# An antibody Fv against a bacterial acyl CoA binding protein

The surface that this antibody Fv covered on its target, a bacterial acyl CoA binding protein, was built from helical segments and their adjoining loops. It was largely hydrophobic, with lysines and a few polar side chains among the nonpolar ones.

Target sequence: MSTLAEQFKTAQEEVVQLNDAPDVQTKLKLYALYKQSSDGDVSGDRPSAINFVAQAKYDAWAKLKGTSNDDAMTQYVALVEELKKNDQ

Starting binder: VH: QITLKESGPTLVKPTQTLTLTCSFSGFLLNTTDVLVGWIRQPPGKALEWLALINVDDDTAHTTSLKTRLTISKDTSKNQVVLTMTNMDPVDTATYYCARFLGDRETDSWAFDIWGQGTTVTVSS VL: ELVLTQPPSVSAAPGQKVTISCSGSSSLSWFHTISWYQQLPGTAPKLLIYDNSKRPSGIPDRFSGSKSGTSATLGITGLQTGDEADYYCGTIDDRSAEFVFGGGTELTVL

Folding the sequences together gives this model.
Amino acid sequence: MSTLAEQFKTAQEEVVQLNDAPDVQTKLKLYALYKQSSDGDVSGDRPSAINFVAQAKYDAWAKLKGTSNDDAMTQYVALVEELKKNDQ
Amino acid sequence: QITLKESGPTLVKPTQTLTLTCSFSGFLLNTTDVLVGWIRQPPGKALEWLALINVDDDTAHTTSLKTRLTISKDTSKNQVVLTMTNMDPVDTATYYCARFLGDRETDSWAFDIWGQGTTVTVSS
Amino acid sequence: ELVLTQPPSVSAAPGQKVTISCSGSSSLSWFHTISWYQQLPGTAPKLLIYDNSKRPSGIPDRFSGSKSGTSATLGITGLQTGDEADYYCGTIDDRSAEFVFGGGTELTVL
Repeated sequence: MSTLAEQFKTAQEEVVQLNDAPDVQTKLKLYALYKQSSDGDVSGDRPSAINFVAQAKYDAWAKLKGTSNDDAMTQYVALVEELKKNDQ
Repeated sequence: QITLKESGPTLVKPTQTLTLTCSFSGFLLNTTDVLVGWIRQPPGKALEWLALINVDDDTAHTTSLKTRLTISKDTSKNQVVLTMTNMDPVDTATYYCARFLGDRETDSWAFDIWGQGTTVTVSS
Repeated sequence: ELVLTQPPSVSAAPGQKVTISCSGSSSLSWFHTISWYQQLPGTAPKLLIYDNSKRPSGIPDRFSGSKSGTSATLGITGLQTGDEADYYCGTIDDRSAEFVFGGGTELTVL
């Protein structure tokens, strides 16, 4: 039985091997869950609107504030498994 | 109908300051997802992005020219102004203004409508 | 800093298909959405493709875009002599607010 940490690492490797890239909302959710899993709650100043991608990434991560690292890892793994089922 | 039109001098001497105006119609700078930018193209060369401005006067500039470029707007006149100091013959180019349009929900950003361009020659 | 590389020129006969590649000096990520621009001789550039593969209204479906792995591709089928132009890819750098154009590709229809 693999640990949650091992499942999370495996999911990170699998997500980059998808045939079709996810839509933008799913990309942001994956980024946010990864950051919450790795770094915890959002930190630093919110990027300005002119820094489009950085602001979108920050805002997605900020929505997960209060989610535990383990819960974020669980959600990340589940999302990657869902994407694998729908791939192709 | 959406249009942008560049105006300003066509001949500038070395060391002078260039001021170009982009007059636009058919849209407003009223959200942060609608911007106006400047792009130049030296004769026979590639497009080079210069600067962007949004409704809140947030700006971005190409790093190599950052100290020479200022971009500003007059929302009441639907105009955006580019100022470039210390002009040199290598700055001879066609200068375009264009609308930069995006959707933060889709992360999709592009110059969707362009002006016709204005050619600026820097020569003594 | 991101540099986009395109072949300097491509050519094909009328009616044929051509592809134009666009690759980053560092690998493109999911967050580098690619746009493509057509510049006919003596004219301003025109948007052909945005969000990697979407066409604005008025662009025929023989123009297509895709992005995979480390690069993006513009495809043009049913080539016409009116397609002779310079083609540029572009993207916003995901670490800064800087927009970057590729070096451009000259398409010749023989």

The structures and the effects on binding described here all came from computation, with no experiment behind them. Binder residues carry H: for the heavy chain or L: for the light chain, and target residues have no prefix. Numbering is sequential along each chain.

## Trial 1: L:W30M + L:A97V

The L:W30M + L:A97V variant lost predicted affinity relative to the starting design. In CDR-L1, L:W30 had rested against V15, P22, K27 and L30, with a backbone hydrogen bond to K27. In CDR-L3, L:A97 had touched I50 and made a backbone hydrogen bond to N51. Losing the broad indole ring was a plausible cause, but the variant could not be placed reliably, and neither mutation was tested alone.

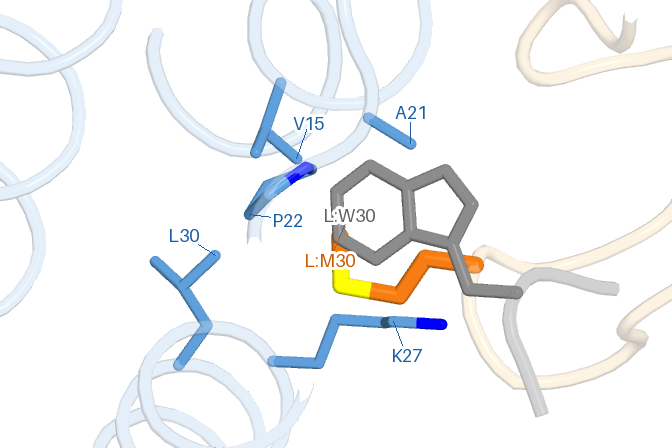
L:W30M beside V15, P22, K27 and L30, with the old side chain gray, the new one orange and target residues blue. Each close-up shows one of several predicted models, with close polar atoms joined by dashes; the description keeps to bonds found in a majority of the models.

## Trial 2: H:E105L

With H:E105L, the modelled interaction lost strength against the current lead, still the starting design. This CDR-H3 glutamate had only grazed V24 and Q25, and the leucine variant gave no trustworthy complex, so the contacts did not explain the loss.

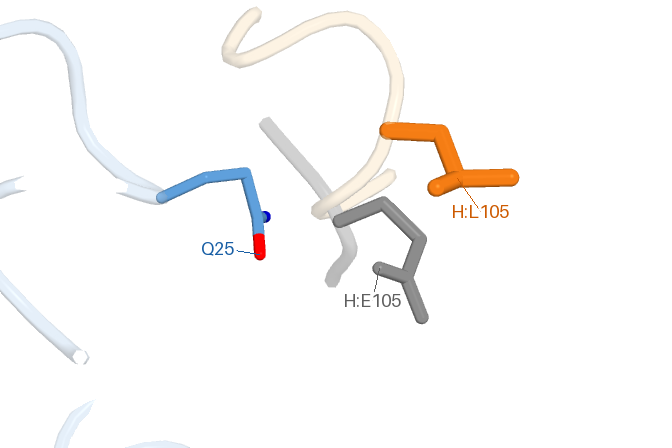
H:E105L near Q25.

## Trial 3: L:F31M

In predicted binding, L:F31M was a large step backward. The CDR-L1 phenylalanine had lain against K27, L28, Y31, V53 and K57, bridging two helical stretches. The variant's binding geometry was uncertain, but a flexible methionine probably could not replace the flat, rigid ring.

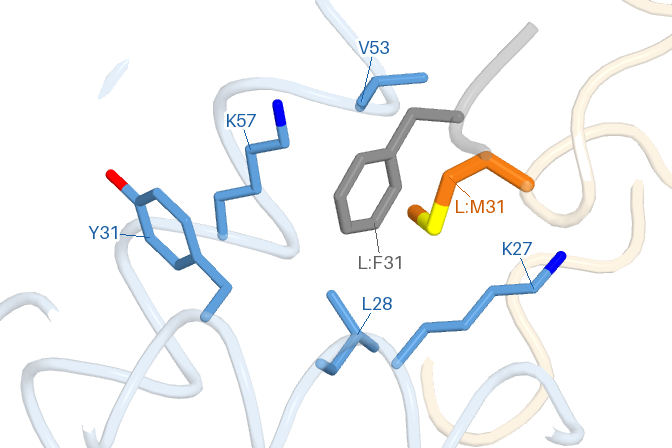
L:F31M among K27, L28, Y31, V53 and K57.

## Trial 4: L:D94N

Once mutated by L:D94N, the binder was expected to bind less strongly. The CDR-L3 aspartate had contacted V53 and formed a salt bridge with K57. Asparagine has nearly the same shape without the charge, which suggested that the salt bridge mattered, although there was no dependable structure to check.

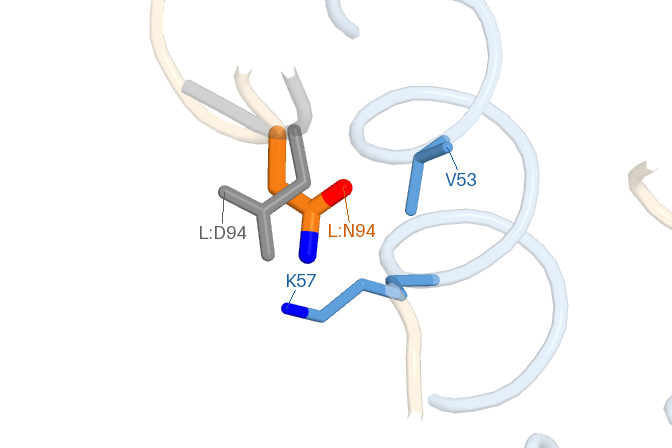
L:D94N beside V53 and K57.

## Trial 5: H:D58Y

With H:D58Y, the binder was predicted to grip the target far worse. The CDR-H2 aspartate had sat against I50 in a target loop. Tyrosine may have been too bulky there, but the variant's position on the target remained unresolved. The starting design stayed the current lead.

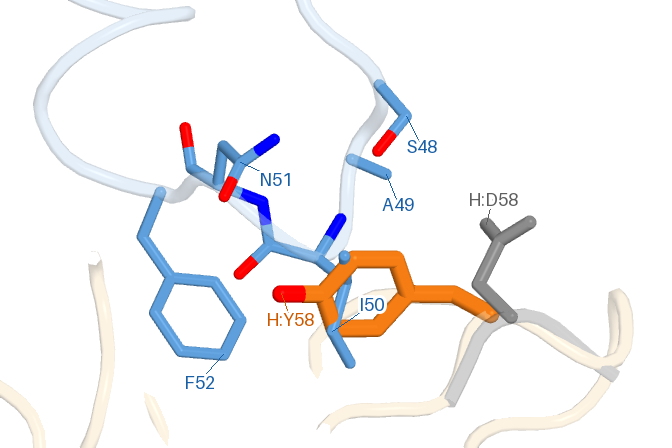
H:D58Y, laid onto the earlier design's pose, beside the target stretch from S48 to F52.

## Trial 6: L:I92F

The L:I92F variant gained a great deal of predicted affinity and became the current lead. The CDR-L3 isoleucine had touched F52, and phenylalanine kept that contact while also reaching N51. Nearby, L:D94 picked up a backbone hydrogen bond to N51 and a contact with A54. L:A97 gave up its I50 contact and its hydrogen bond to N51, and H:T32 left A49. A larger, aromatic side chain next to F52 apparently fitted well enough to outweigh those losses.

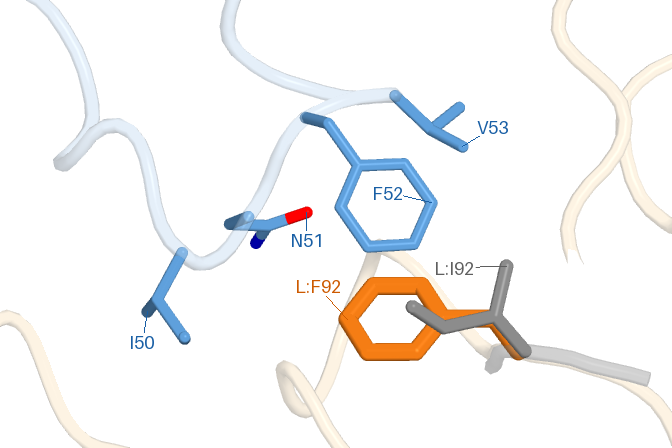
L:I92F beside I50, N51, F52 and V53.

## Trial 7: H:W109S

The computed interaction of the H:W109S variant gained strength over the current lead, and the mutation was carried forward. Serine at this CDR-H3 position still touched F52, as tryptophan had. H:R104 gained contact with F52 and a hydrogen bond to Q55, though it also approached the like-charged R46. H:L35 lost I50, and L:D94 lost A54. The tryptophan may have crowded the space around F52, so that a small residue let the loop settle better.

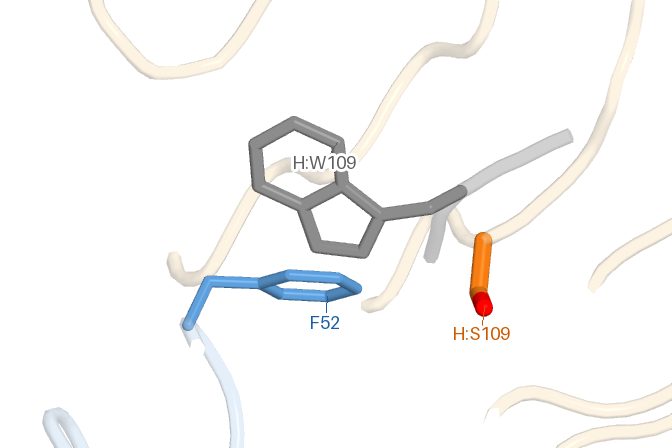
H:W109S next to F52.

## Trial 8: H:D58V

For modelled binding, H:D58V was a step backward from the current lead. Valine met I50 just as aspartate had, so the contacts offered no explanation. Its branching close to the backbone may have suited this part of CDR-H2 poorly.

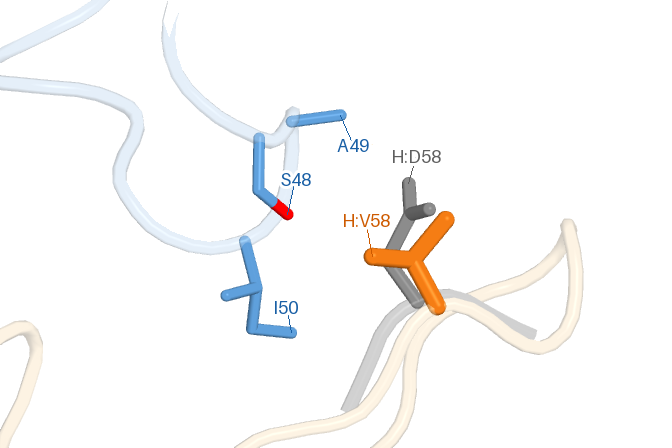
H:D58V beside S48, A49 and I50.

## Trial 9: H:G102I + H:D107L

Given H:G102I + H:D107L, the binder was predicted to bind more strongly, and both CDR-H3 mutations joined the current lead. H:G102 had scarcely reached F52, whereas isoleucine packed against it. H:D107 had touched V24 and formed a salt bridge with K27. Leucine gave up that bridge but spread across V24, L28, F52 and A56.

Elsewhere, H:T32 regained A49 and H:L35 regained I50, while H:F100 lost F52. H:R104 left F52 and R46 and hydrogen-bonded to the backbone of A49. Burying more hydrophobic surface probably paid for the lost salt bridge, but the credit could not be divided between the mutations.

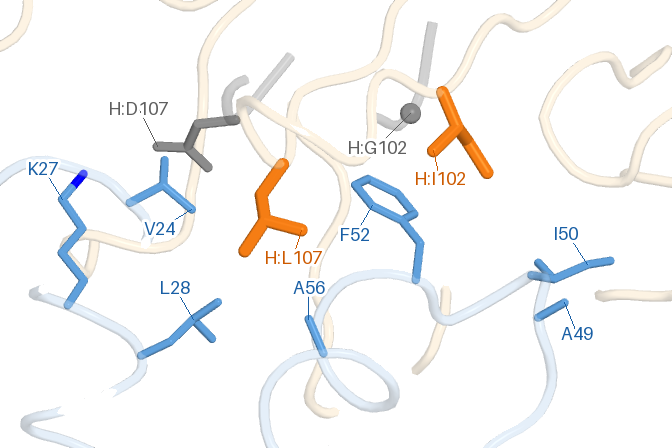
H:G102I + H:D107L with V24, K27, L28, F52 and A56.

## Trial 10: H:R104D

With H:R104D, the binder's predicted grip was about the same, and arginine was retained. Its hydrogen bonds from CDR-H3 to Q55 and the A49 backbone disappeared, aspartate found no lasting partner, and H:D58 slipped off I50. Those bonds seemed to add little net strength, perhaps because water could satisfy the same groups.

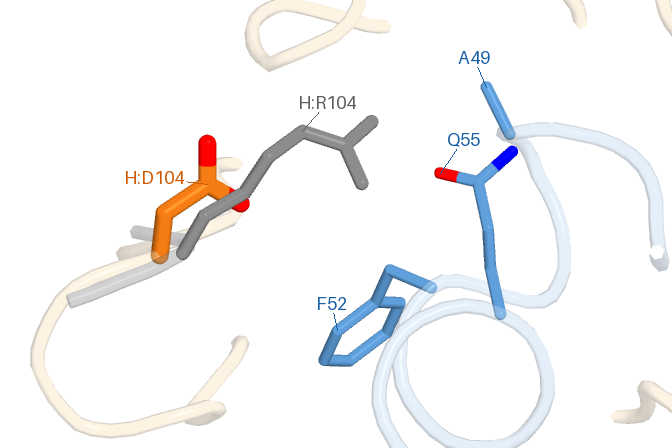
H:R104D near A49, F52 and Q55.

## Trial 11: H:L107F + L:F31D

The H:L107F + L:F31D variant lost computed affinity. H:F107 kept V24, L28 and A56 but exchanged F52 for V53. L:D31 kept V53 and formed a salt bridge with K57, while losing the ring's contacts with K27 and L28. L:W30 shifted from V15 toward V24 and K57, H:E105 gained a backbone hydrogen bond to Q25, and H:L52 and H:D58 came off I50.

The earlier L:F31M result made the missing light-chain ring a likely contributor, although the heavy-chain mutation could have helped or hurt.

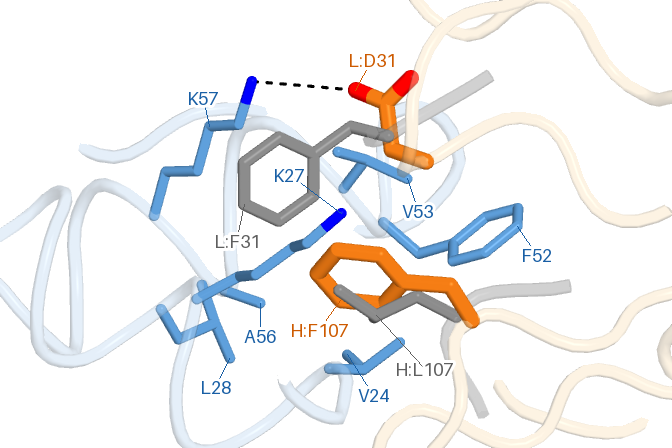
H:L107F + L:F31D among V24, K27, L28, F52, V53, A56 and K57.

## Trial 12: H:D58S

The modelled interaction of the H:D58S variant roughly kept the strength of the current lead, which stood unchanged. Serine only brushed S48 and I50, and H:R104 lost its hydrogen bond to A49. Neither the aspartate's charge nor its packing against I50 appeared essential.

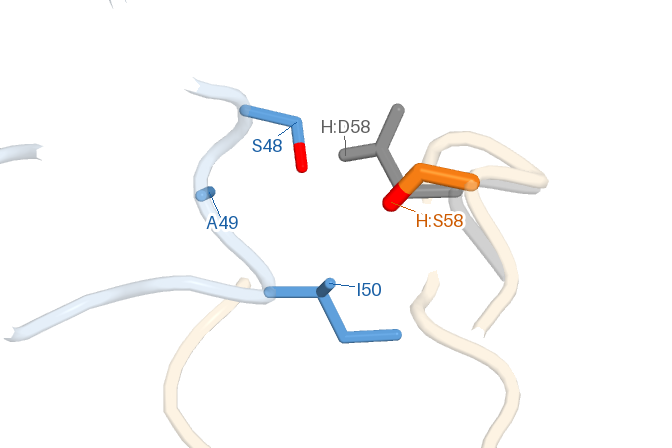
H:D58S beside S48, A49 and I50.

## Trial 13: H:E105L

On the current lead, H:E105L was neither a gain nor a loss in predicted binding, and it was not kept. Glutamate and leucine alike made only glancing contact with V24. The same mutation had hurt the starting design, so its effect seemed to depend on the surrounding residues.

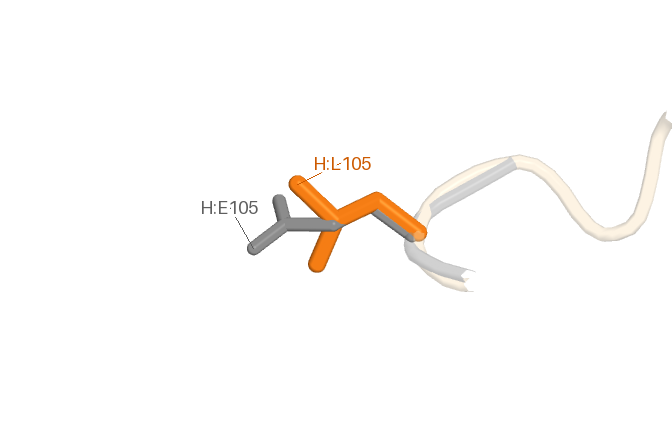
H:E105L, with no target residue close enough to be drawn.

## Trial 14: H:D58K

Carrying H:D58K, the binder was expected to bind about as strongly, so aspartate stayed. Lysine maintained the I50 contact, although H:A60 lost its own. Tolerance of a reversed charge suggested that tyrosine and valine had suffered from their shapes, with the caveat that they were tested on earlier leads.

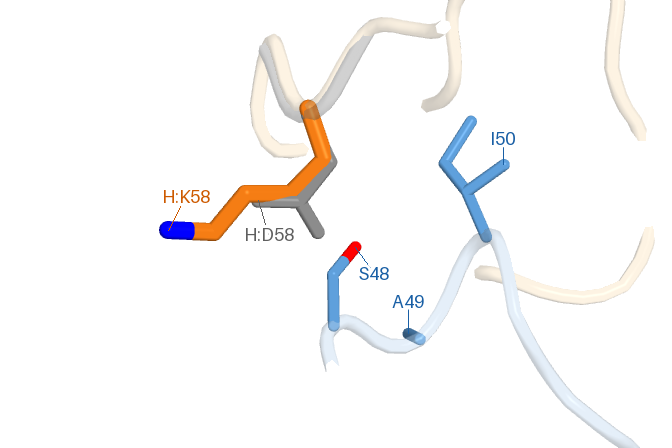
H:D58K beside S48, A49 and I50.

## Trial 15: H:L35I

With H:L35I, the binder was computed to hold the target about as well, and the mutation was not carried forward. Both isomers reached I50 from CDR-H1. H:N54 gained I50, H:F100 gained F52 and L:D94 gained A54, whereas H:T32 and H:R104 let go of A49 and H:D58 left I50. These rearrangements apparently balanced out.

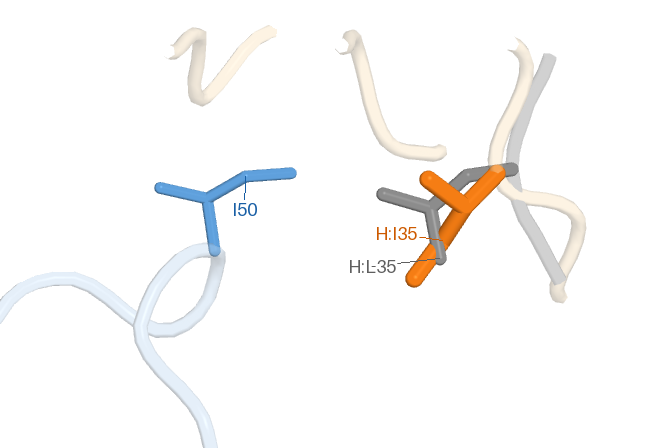
H:L35I next to I50.

## Trial 16: H:S109T + L:F92I

The H:S109T + L:F92I variant suffered a large loss of predicted affinity. Both new side chains still touched F52, but L:I92 no longer reached N51. L:A97 recovered its original interactions with I50 and N51, while H:L52 and H:A60 lost I50 and L:W30 lost A21. Undoing L:I92F, a large gain by itself, was the likely main cause, though the threonine's effect was never isolated.

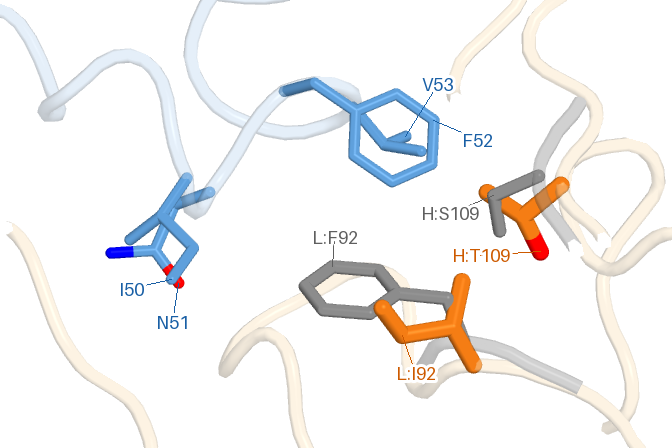
H:S109T + L:F92I beside I50, N51, F52 and V53.

## Trial 17: L:A97F

The predicted interaction of the L:A97F variant stayed close to that of the current lead, and alanine was retained. Alanine had touched N51, phenylalanine extended to S48 and I50 as well, and L:D94 gained A54. Covering more of this target loop seemed to bring no net benefit.

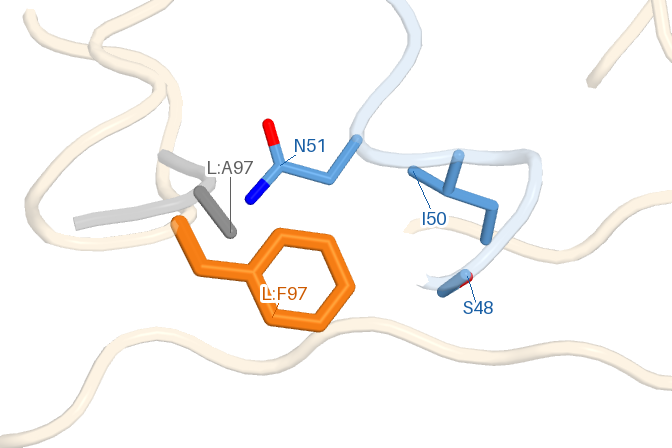
L:A97F beside S48, I50 and N51.

## The final design: L:I92F + H:W109S + H:G102I + H:D107L

The best design was the lead established in trial 9, carrying L:I92F + H:W109S + H:G102I + H:D107L. It was predicted to bind far better than the start, and its interface was modelled with confidence.

Final binder: VH: QITLKESGPTLVKPTQTLTLTCSFSGFLLNTTDVLVGWIRQPPGKALEWLALINVDDDTAHTTSLKTRLTISKDTSKNQVVLTMTNMDPVDTATYYCARFLIDRETLSSAFDIWGQGTTVTVSS VL: ELVLTQPPSVSAAPGQKVTISCSGSSSLSWFHTISWYQQLPGTAPKLLIYDNSKRPSGIPDRFSGSKSGTSATLGITGLQTGDEADYYCGTFDDRSAEFVFGGGTELTVL

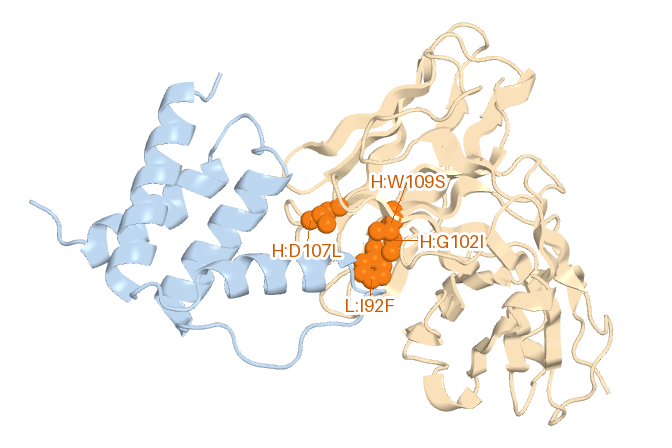
The whole final complex, with the target pale blue, the binder pale orange and side chains that differ from the start as orange spheres.

## What this target wants from a binder

The predictions favored a well-fitted, mostly hydrophobic enclosure for F52: an aromatic ring at L:92, a small serine at H:109, and the aliphatic pair H:I102 and H:L107, with the leucine extending to V24, L28 and A56. Over the helices, they favored keeping L:F31 aromatic and L:D94 acidic opposite K57. L:W30 also appeared worth keeping, although it was only changed alongside another residue.

The substitutions to avoid were those that removed the rings at L:31 or L:92, neutralized L:D94, or put tryptophan at H:109 or tyrosine or valine at H:58. Around the S48 to N51 loop, extra contacts and reversed charges made little difference to predicted binding, which seemed to depend much more on the fit around F52 and the neighboring helical surface.